# Nanobody design against a Thiofilum LprI family protein

The target is a lysozyme inhibitor LprI family protein from Thiofilum, possibly a single domain of it.

Target sequence: MRILWGGLLWLTLSSYAGAANLNCTEIEKFSDDDSAIDLCLKQANDTLNRNYEQLQKRYKTSREKSTALLNMQIAWLALREAQCDLAGYNAQTKNSLMRTAQRCVVKMTLKRAHELREMP

Starting nanobody, numbered sequentially along the chain: DVQLVESGGGSVQAGGSLRLSCAASGRTLGVVARAWFRQAPGKEREFVVAIKTLTGRTSYADSVKGRFTISVDNAKDTVYLQMNSLKPEDTAVYYCAAGDISTRRASSYQYWGLGTQVTVSS

The two are predicted to dock like this:
Amino acid sequence: MRILWGGLLWLTLSSYAGAANLNCTEIEKFSDDDSAIDLCLKQANDTLNRNYEQLQKRYKTSREKSTALLNMQIAWLALREAQCDLAGYNAQTKNSLMRTAQRCVVKMTLKRAHELREMP
Amino acid sequence: DVQLVESGGGSVQAGGSLRLSCAASGRTLGVVARAWFRQAPGKEREFVVAIKTLTGRTSYADSVKGRFTISVDNAKDTVYLQMNSLKPEDTAVYYCAAGDISTRRASSYQYWGLGTQVTVSS
Repeated sequence: MRILWGGLLWLTLSSYAGAANLNCTEIEKFSDDDSAIDLCLKQANDTLNRNYEQLQKRYKTSREKSTALLNMQIAWLALREAQCDLAGYNAQTKNSLMRTAQRCVVKMTLKRAHELREMP
Repeated sequence: DVQLVESGGGSVQAGGSLRLSCAASGRTLGVVARAWFRQAPGKEREFVVAIKTLTGRTSYADSVKGRFTISVDNAKDTVYLQMNSLKPEDTAVYYCAAGDISTRRASSYQYWGLGTQVTVSS
């Protein structure tokens, strides 16, 4: 991993003071910035995991709810993979295929993290 | 909070085979991409192979296609790399990586093992 995940945040103008100021809901504005995409993948994943863990704790005493929660999340992960693969295949060039798929993952993951936070 | 531990490295003659393992533990839900990278002395770390653990889809570097095979045992959270027809240019430290998207870029993976040495002589 480049020092950038932990150290990029305060790099020069090229540095991400910016890790604290990056709005990952606007990932399309950073479409060719691999460092921004990587940071947003991490932030989205961390947020999703935290919200999922809150649901795990909430449903811990019910086997049925815990099983449903796990099955729901596995299904959603499979959907994200398939949907973002399709987004990547629809990219304009082979070089933009991966970035397009990654931005799709960022957007889907942030939306899902919000959905998990709002679940009863 | 995911830990990755490689094993199975060692020394082998050219033409030989090795099987690497990478066991994951900890908070592994959502860790749906697993990969191997390698780094030879004096060279930059390079992509070897990745697998999407839910679908089994793989992507291989051209230099290893047909010789290396990745597989996953989701019950054990372990990926394997079967390396056949080994060449001296395969000599490197092999690192396993894990994350939420399958990519050839090392920076996109959140979790890494400490590496296992593979040495191919002659």

All structures and binding effects here are computed, not observed in experiments.

## 1. L54H+S107I

Binder Leu54 sits in CDR2 and Ser107 in CDR3. The starting design has no reliable pose, so neither has assignable contacts. The predicted interface for L54H+S107I is likely worse than the starting one. The variant also lacks a reliable pose, leaving the drop unexplained, and the start remains the running best.

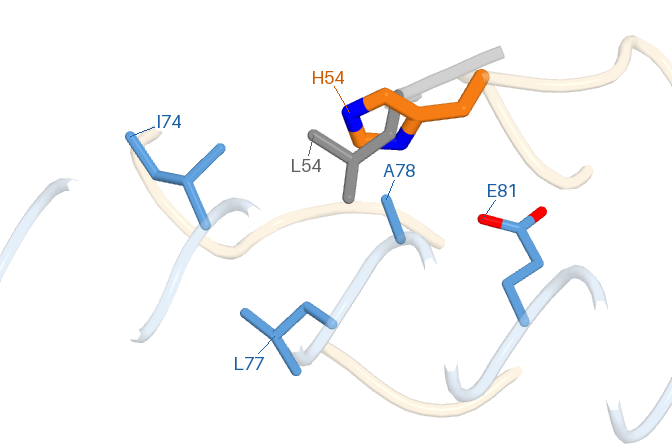
L54H near target Ile74, Leu77, Ala78 and Glu81, with the old side chain gray, the new one orange and target residues blue. Here and below, any dashes link polar atoms that lie close in one sampled model; the description keeps to bonds found in a majority of the models.

## 2. L29M+S107G

These swaps change binder Leu29 in CDR1 and Ser107 in CDR3, whose contacts are still unknown. The predicted outcome is a gain of affinity, and the variant becomes the running best.

A defined pose emerges. Met29 lies against target Tyr52 and Gln73, with a backbone hydrogen bond to Asn49, while Gly107 grazes target Asp38. Flexible methionine may fit that surface, or glycine may let CDR3 settle; this variant cannot separate the two.

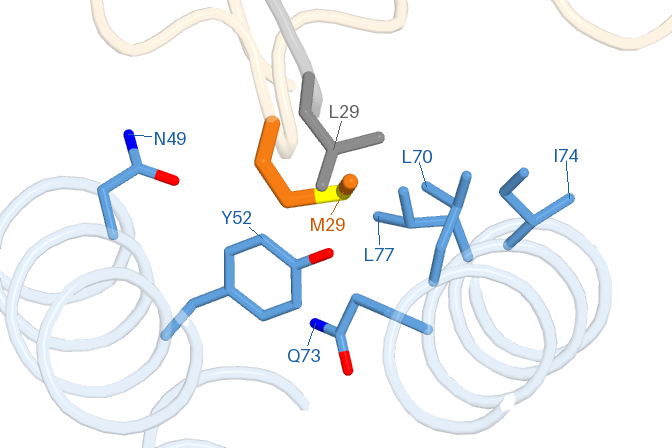
L29M among target Asn49, Tyr52, Leu70, Gln73, Ile74 and Leu77.

## 3. S108L

Binder Ser108 in CDR3 hydrogen-bonds to target Asp38 and Gln102. Where S108L is made, predicted affinity falls sharply. The model no longer places the binder reliably. Leucine has no hydroxyl for those bonds and probably crowds a small polar site. Ser108 stays.

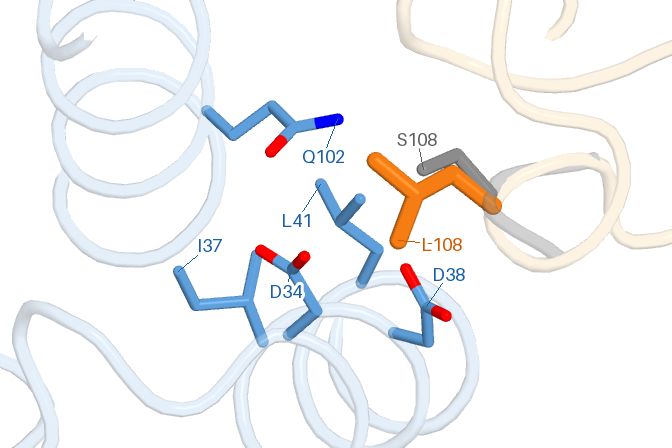
S108L laid onto the earlier design's pose, near target Asp34, Asp38, Leu41 and Gln102.

## 4. S108T

This swap gives threonine to binder position 108, where serine bonds to target Asp38 and Gln102. Once S108T is introduced, the modelled interaction weakens and the pose becomes uncertain. Threonine keeps a hydroxyl, so its extra methyl group may crowd the site or turn the hydroxyl away from its partners. The swap is dropped.

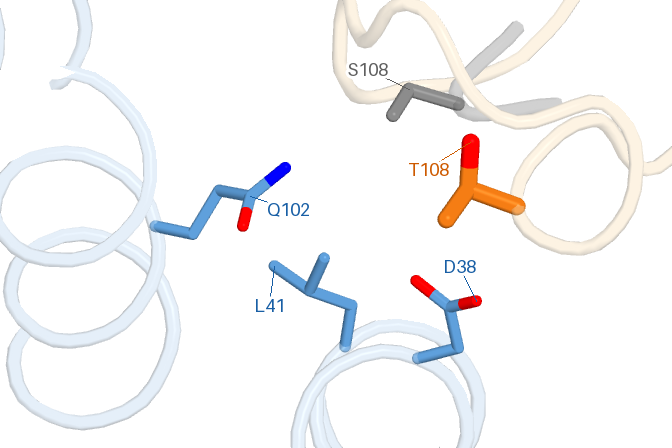
S108T beside target Asp38, Leu41 and Gln102.

## 5. G30N

Binder Gly30 in CDR1 makes only glancing contact with target Asn45, Asn49, Leu77 and Arg80. With G30N, predicted binding appears enhanced, and this becomes the running best.

Asn30 rests on target Leu48, although binder Tyr111 loses a hydrogen bond to target Asp46. The new side chain probably fills space that glycine leaves empty, and its amide suits the polar surroundings.

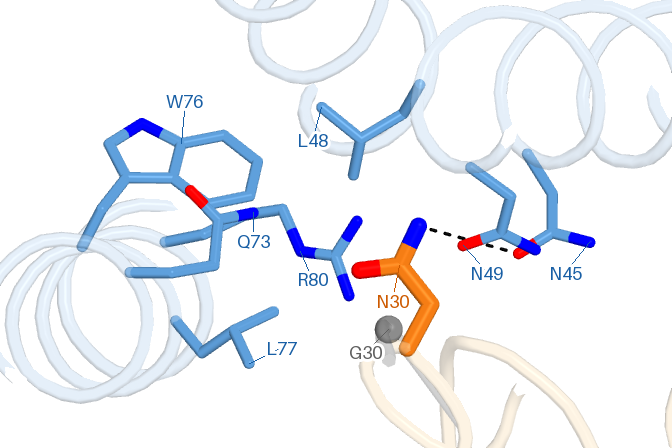
G30N among target Asn45, Leu48, Asn49, Gln73, Leu77 and Arg80.

## 6. M29L

Binder Met29, now against target Tyr52, Leu70 and Gln73, reverts to leucine. The predicted interface for M29L is likely on a par with the running best.

Leu29 keeps those contacts and adds target Leu77, while binder Thr55 loses a hydrogen bond to target Glu81. This largely nonpolar patch seems to accept either hydrophobic side chain, hinting that S107G mattered more in variant 2. Met29 is retained.

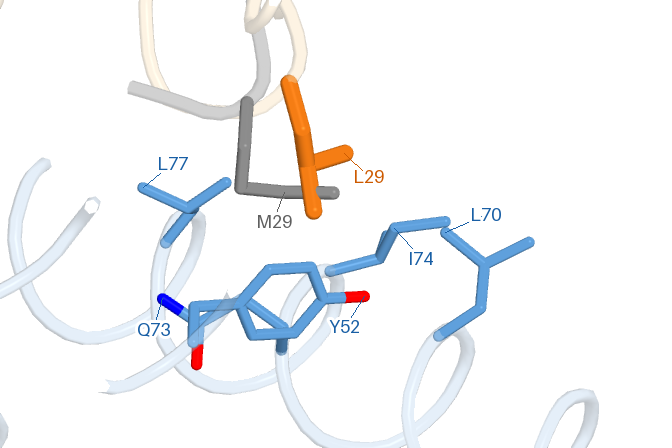
M29L near target Tyr52, Leu70, Gln73, Ile74 and Leu77.

## 7. S108T

Threonine returns to binder position 108, now with Asn30 present and Ser108 still bonded to target Asp38 and Gln102. The predicted outcome is a large loss of affinity. Again no dependable pose forms, which supports the inference that this site needs a small, unbranched side chain as well as a hydroxyl. Ser108 stays.

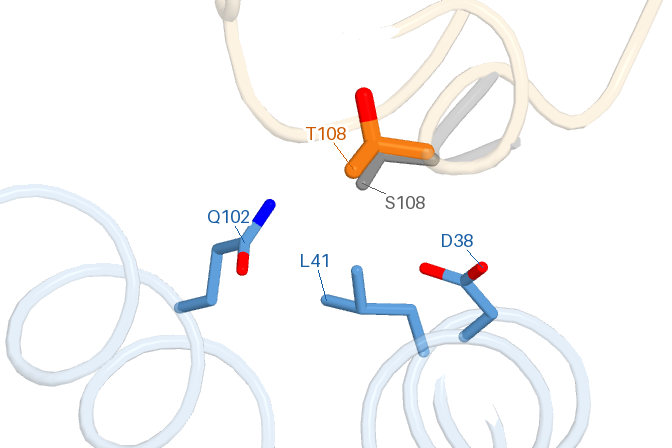
S108T laid onto the earlier design's pose, beside target Asp38, Leu41 and Gln102.

## 8. I101L

Binder Ile101 in CDR3 nestles among target Leu41, Met98, Ala101, Gln102 and Val105. Where I101L is made, predicted affinity drops steeply, and the swap is discarded.

Leu101 reaches only Gln102 and Val105. Binder Gln110 gains contact with target Asn45, but binder Met29 loses target Gln73 and binder Arg105 loses its salt bridge to target Asp34. The two isomers branch at different carbons, so this hydrophobic pocket probably selects for shape, with a poor fit disturbing distant contacts.

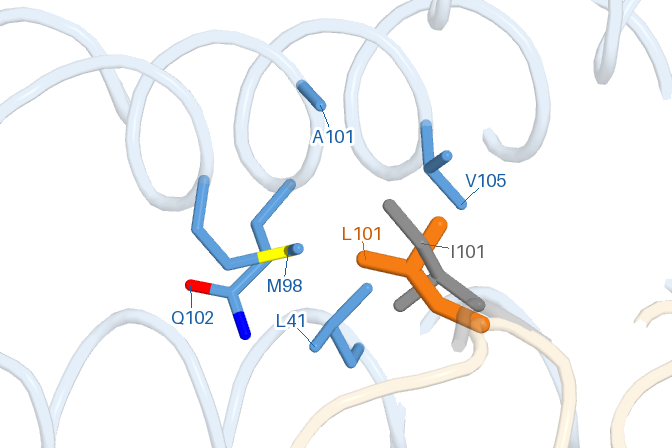
I101L among target Leu41, Met98, Ala101, Gln102 and Val105.

## 9. Q110F

Binder Gln110 in CDR3 leans on target Lys42. Once Q110F is introduced, the modelled interaction strengthens greatly, giving a new running best.

Phe110 spans target Leu41, Lys42 and Asn45. Its ring likely covers the leucine and the hydrocarbon part of the lysine better than glutamine can. That apparently outweighs two lost contacts: binder Ile101 with target Val105, and a hydrogen bond from binder Tyr111 to target Asn45.

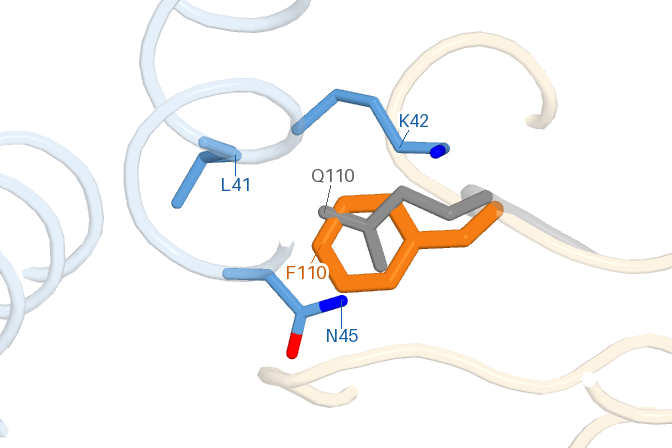
Q110F beside target Leu41, Lys42 and Asn45.

## 10. G107S

Binder Gly107, which just brushes target Asp38, reverts to serine. With G107S, predicted binding appears diminished, so Gly107 stays.

Ser107 hydrogen-bonds to Asp38, and binder Asn30 gains contact with target Asn49, so the contacts do not explain the loss. Glycine may permit a loop conformation that a side chain disfavors.

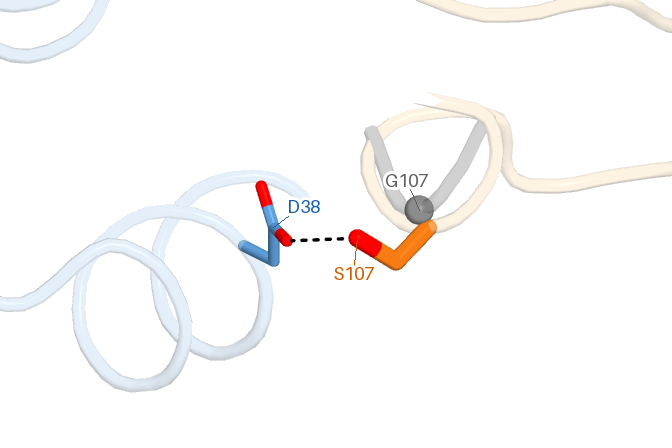
G107S next to target Asp38.

## 11. V32T

Binder Val32 in CDR1 sits against target Leu77. The predicted interface for V32T is likely equal to that of the running best. Thr32 keeps the contact, and binder Asn30 picks up target Asn49. The two side chains have similar shapes, which may matter more here than polarity. Val32 is retained.

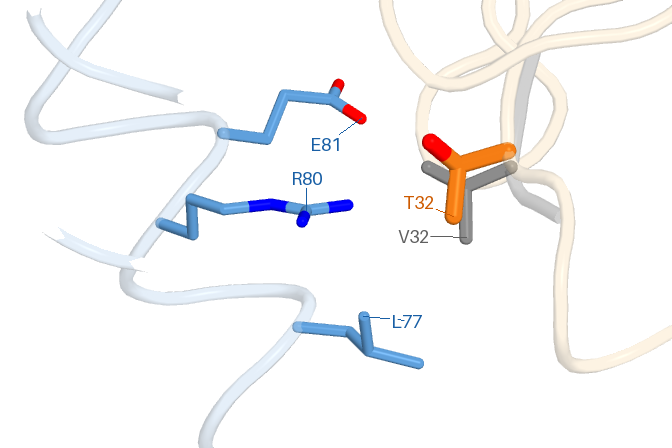
V32T near target Leu77, Arg80 and Glu81.

## 12. R57K

Binder Arg57 in CDR2 has no consistent partner on the target. The predicted outcome for R57K is essentially no change in affinity. Lys57 hydrogen-bonds to target Tyr89, but a bond at the rim probably competes with water and adds little. Arg57 stays.

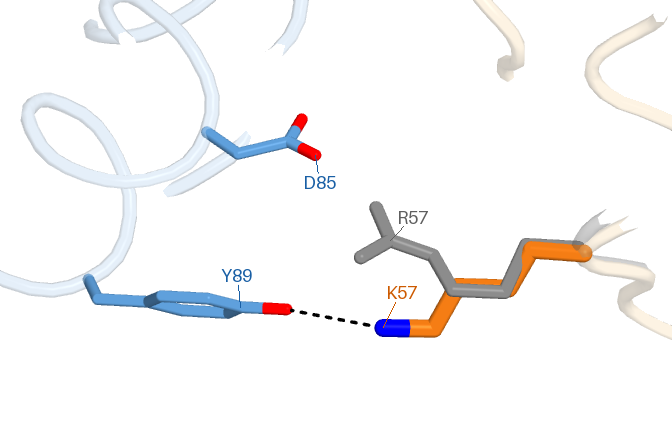
R57K near target Asp85 and Tyr89.

## 13. L54V+R105K

Binder Leu54 touches target Leu77, while binder Arg105 in CDR3 lies along target Asp34 and forms salt bridges with Asp34 and Asp38. Where L54V+R105K is made, predicted affinity slips, and neither swap is kept.

Val54 touches target Ala78 instead. Lys105 keeps both salt bridges but no longer packs against Asp34. Elsewhere, binder Asp100 and the Asn30 backbone gain hydrogen bonds to target Asn45, binder Thr55 meets target Glu81, and Asp100 loses packing against target Arg80. Either smaller side chain could be responsible by covering less surface.

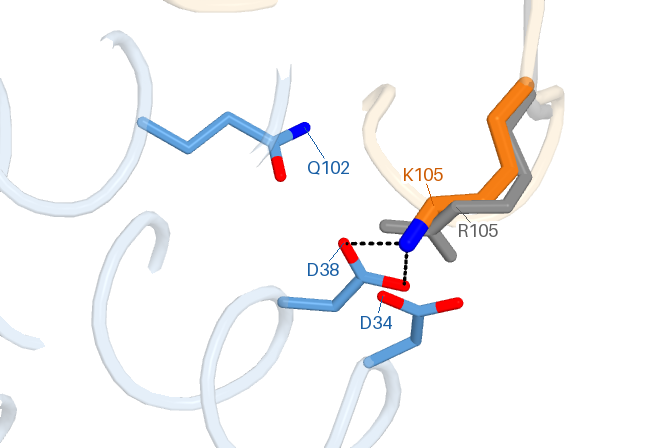
R105K near target Asp34, Asp38 and Gln102.

## 14. L54H+G107Y

Binder Leu54 rests on target Leu77, and binder Gly107 skims target Asp38. Once L54H+G107Y is introduced, the modelled interaction weakens severely, and the pair is dropped.

The variant has no trustworthy pose. Tyrosine may overcrowd a position where even serine is disfavored, and polar histidine may suit Leu77 poorly. Neither swap is tested alone, so the cause stays open.

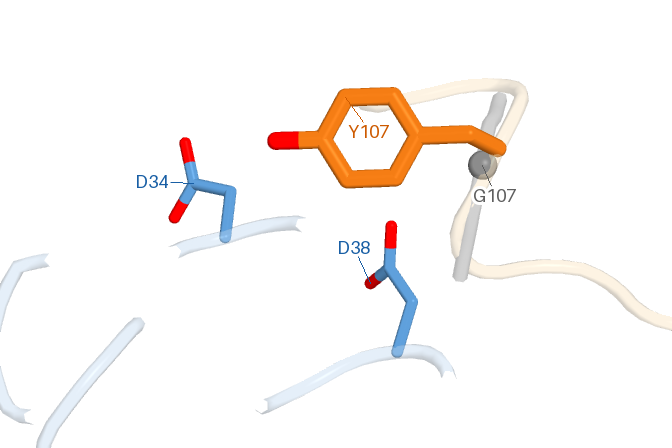
G107Y laid onto the earlier design's pose, near target Asp34 and Asp38.

## 15. V31L+K52R

Binder Val31 in CDR1 has no stable target contact. Binder Lys52 in CDR2 lies against target Glu81 and forms a salt bridge with Asp85. With V31L+K52R, predicted binding appears enhanced, and the pair enters the running best.

Leu31 only grazes target Asn45, while Arg52 forms salt bridges with both Glu81 and Asp85. Arginine's broad charged group suits neighboring carboxylates and offers a plausible explanation, though the swaps are not separated.

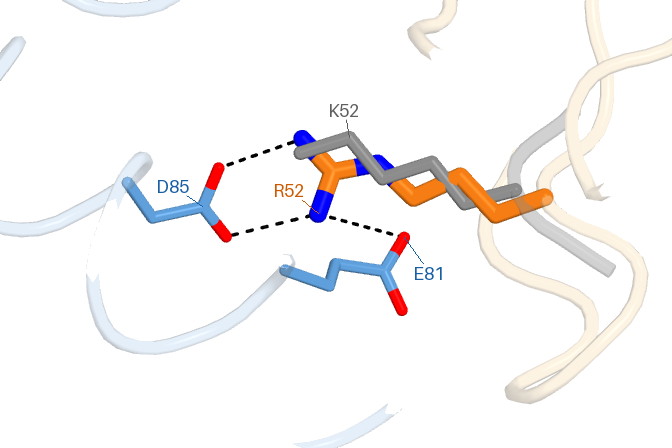
K52R beside target Glu81 and Asp85.

## 16. D100S

Binder Asp100 in CDR3 forms a salt bridge with target Arg80. The predicted interface for D100S is likely level with the running best. Ser100 makes a backbone hydrogen bond to Arg80 instead, and binder Ile101 loses contact with target Met98. The charge appears dispensable, perhaps because the hydrogen bond compensates. Asp100 stays.

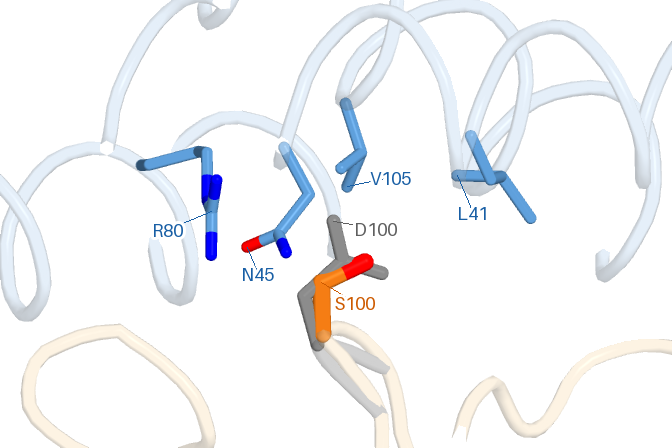
D100S near target Leu41, Asn45, Arg80 and Val105.

## Final design

Variant 15 is the overall best, carrying L29M+G30N+V31L+K52R+S107G+Q110F. It has a confidently modelled interface and is predicted to bind far better than the start.

Final sequence: DVQLVESGGGSVQAGGSLRLSCAASGRTMNLVARAWFRQAPGKEREFVVAIRTLTGRTSYADSVKGRFTISVDNAKDTVYLQMNSLKPEDTAVYYCAAGDISTRRAGSYFYWGLGTQVTVSS

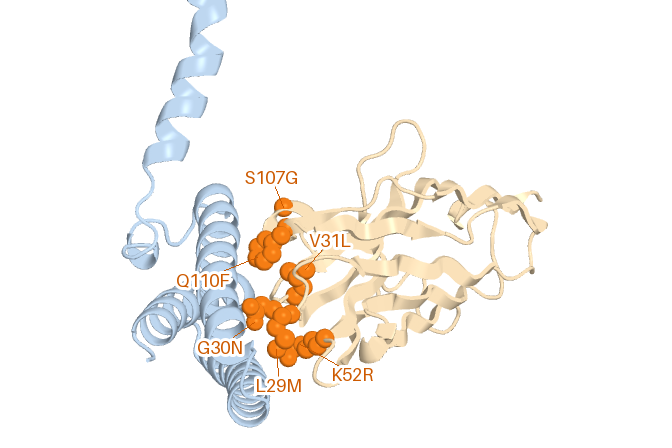
The final complex, with the target pale blue, the binder pale orange and side chains that differ from the start as orange spheres.

## What the predictions favor

On this helical target surface, the predictions favor a precisely fitted CDR3. Binder position 101 needs isoleucine's shape for the pocket around target Leu41, Met98 and Val105, and phenylalanine at 110 covers target Leu41, Lys42 and Asn45. Serine at 108 bonds to target Asp38 and Gln102, with glycine preferred at 107.

In CDR1, methionine or leucine at 29 suits target Tyr52 and Leu70. Asparagine at 30 rests on target Leu48 and, in the final model, hydrogen-bonds to Asn49 and Gln73. Binder Val32 and Leu54 cover target Leu77.

Positive side chains meet the target's acidic patches: binder Arg52 pairs with Glu81 and Asp85, Arg105 with Asp34 and Asp38, and the untested Arg27 with Glu53. Binder positions 32, 57 and 100 each tolerate the one alternative tried.

The predictions argue against leucine at 101, anything bulkier than serine at 108, and adding a side chain at 107. They also caution against choosing a swap for one extra hydrogen bond, which brings no modelled gain at either 57 or 107.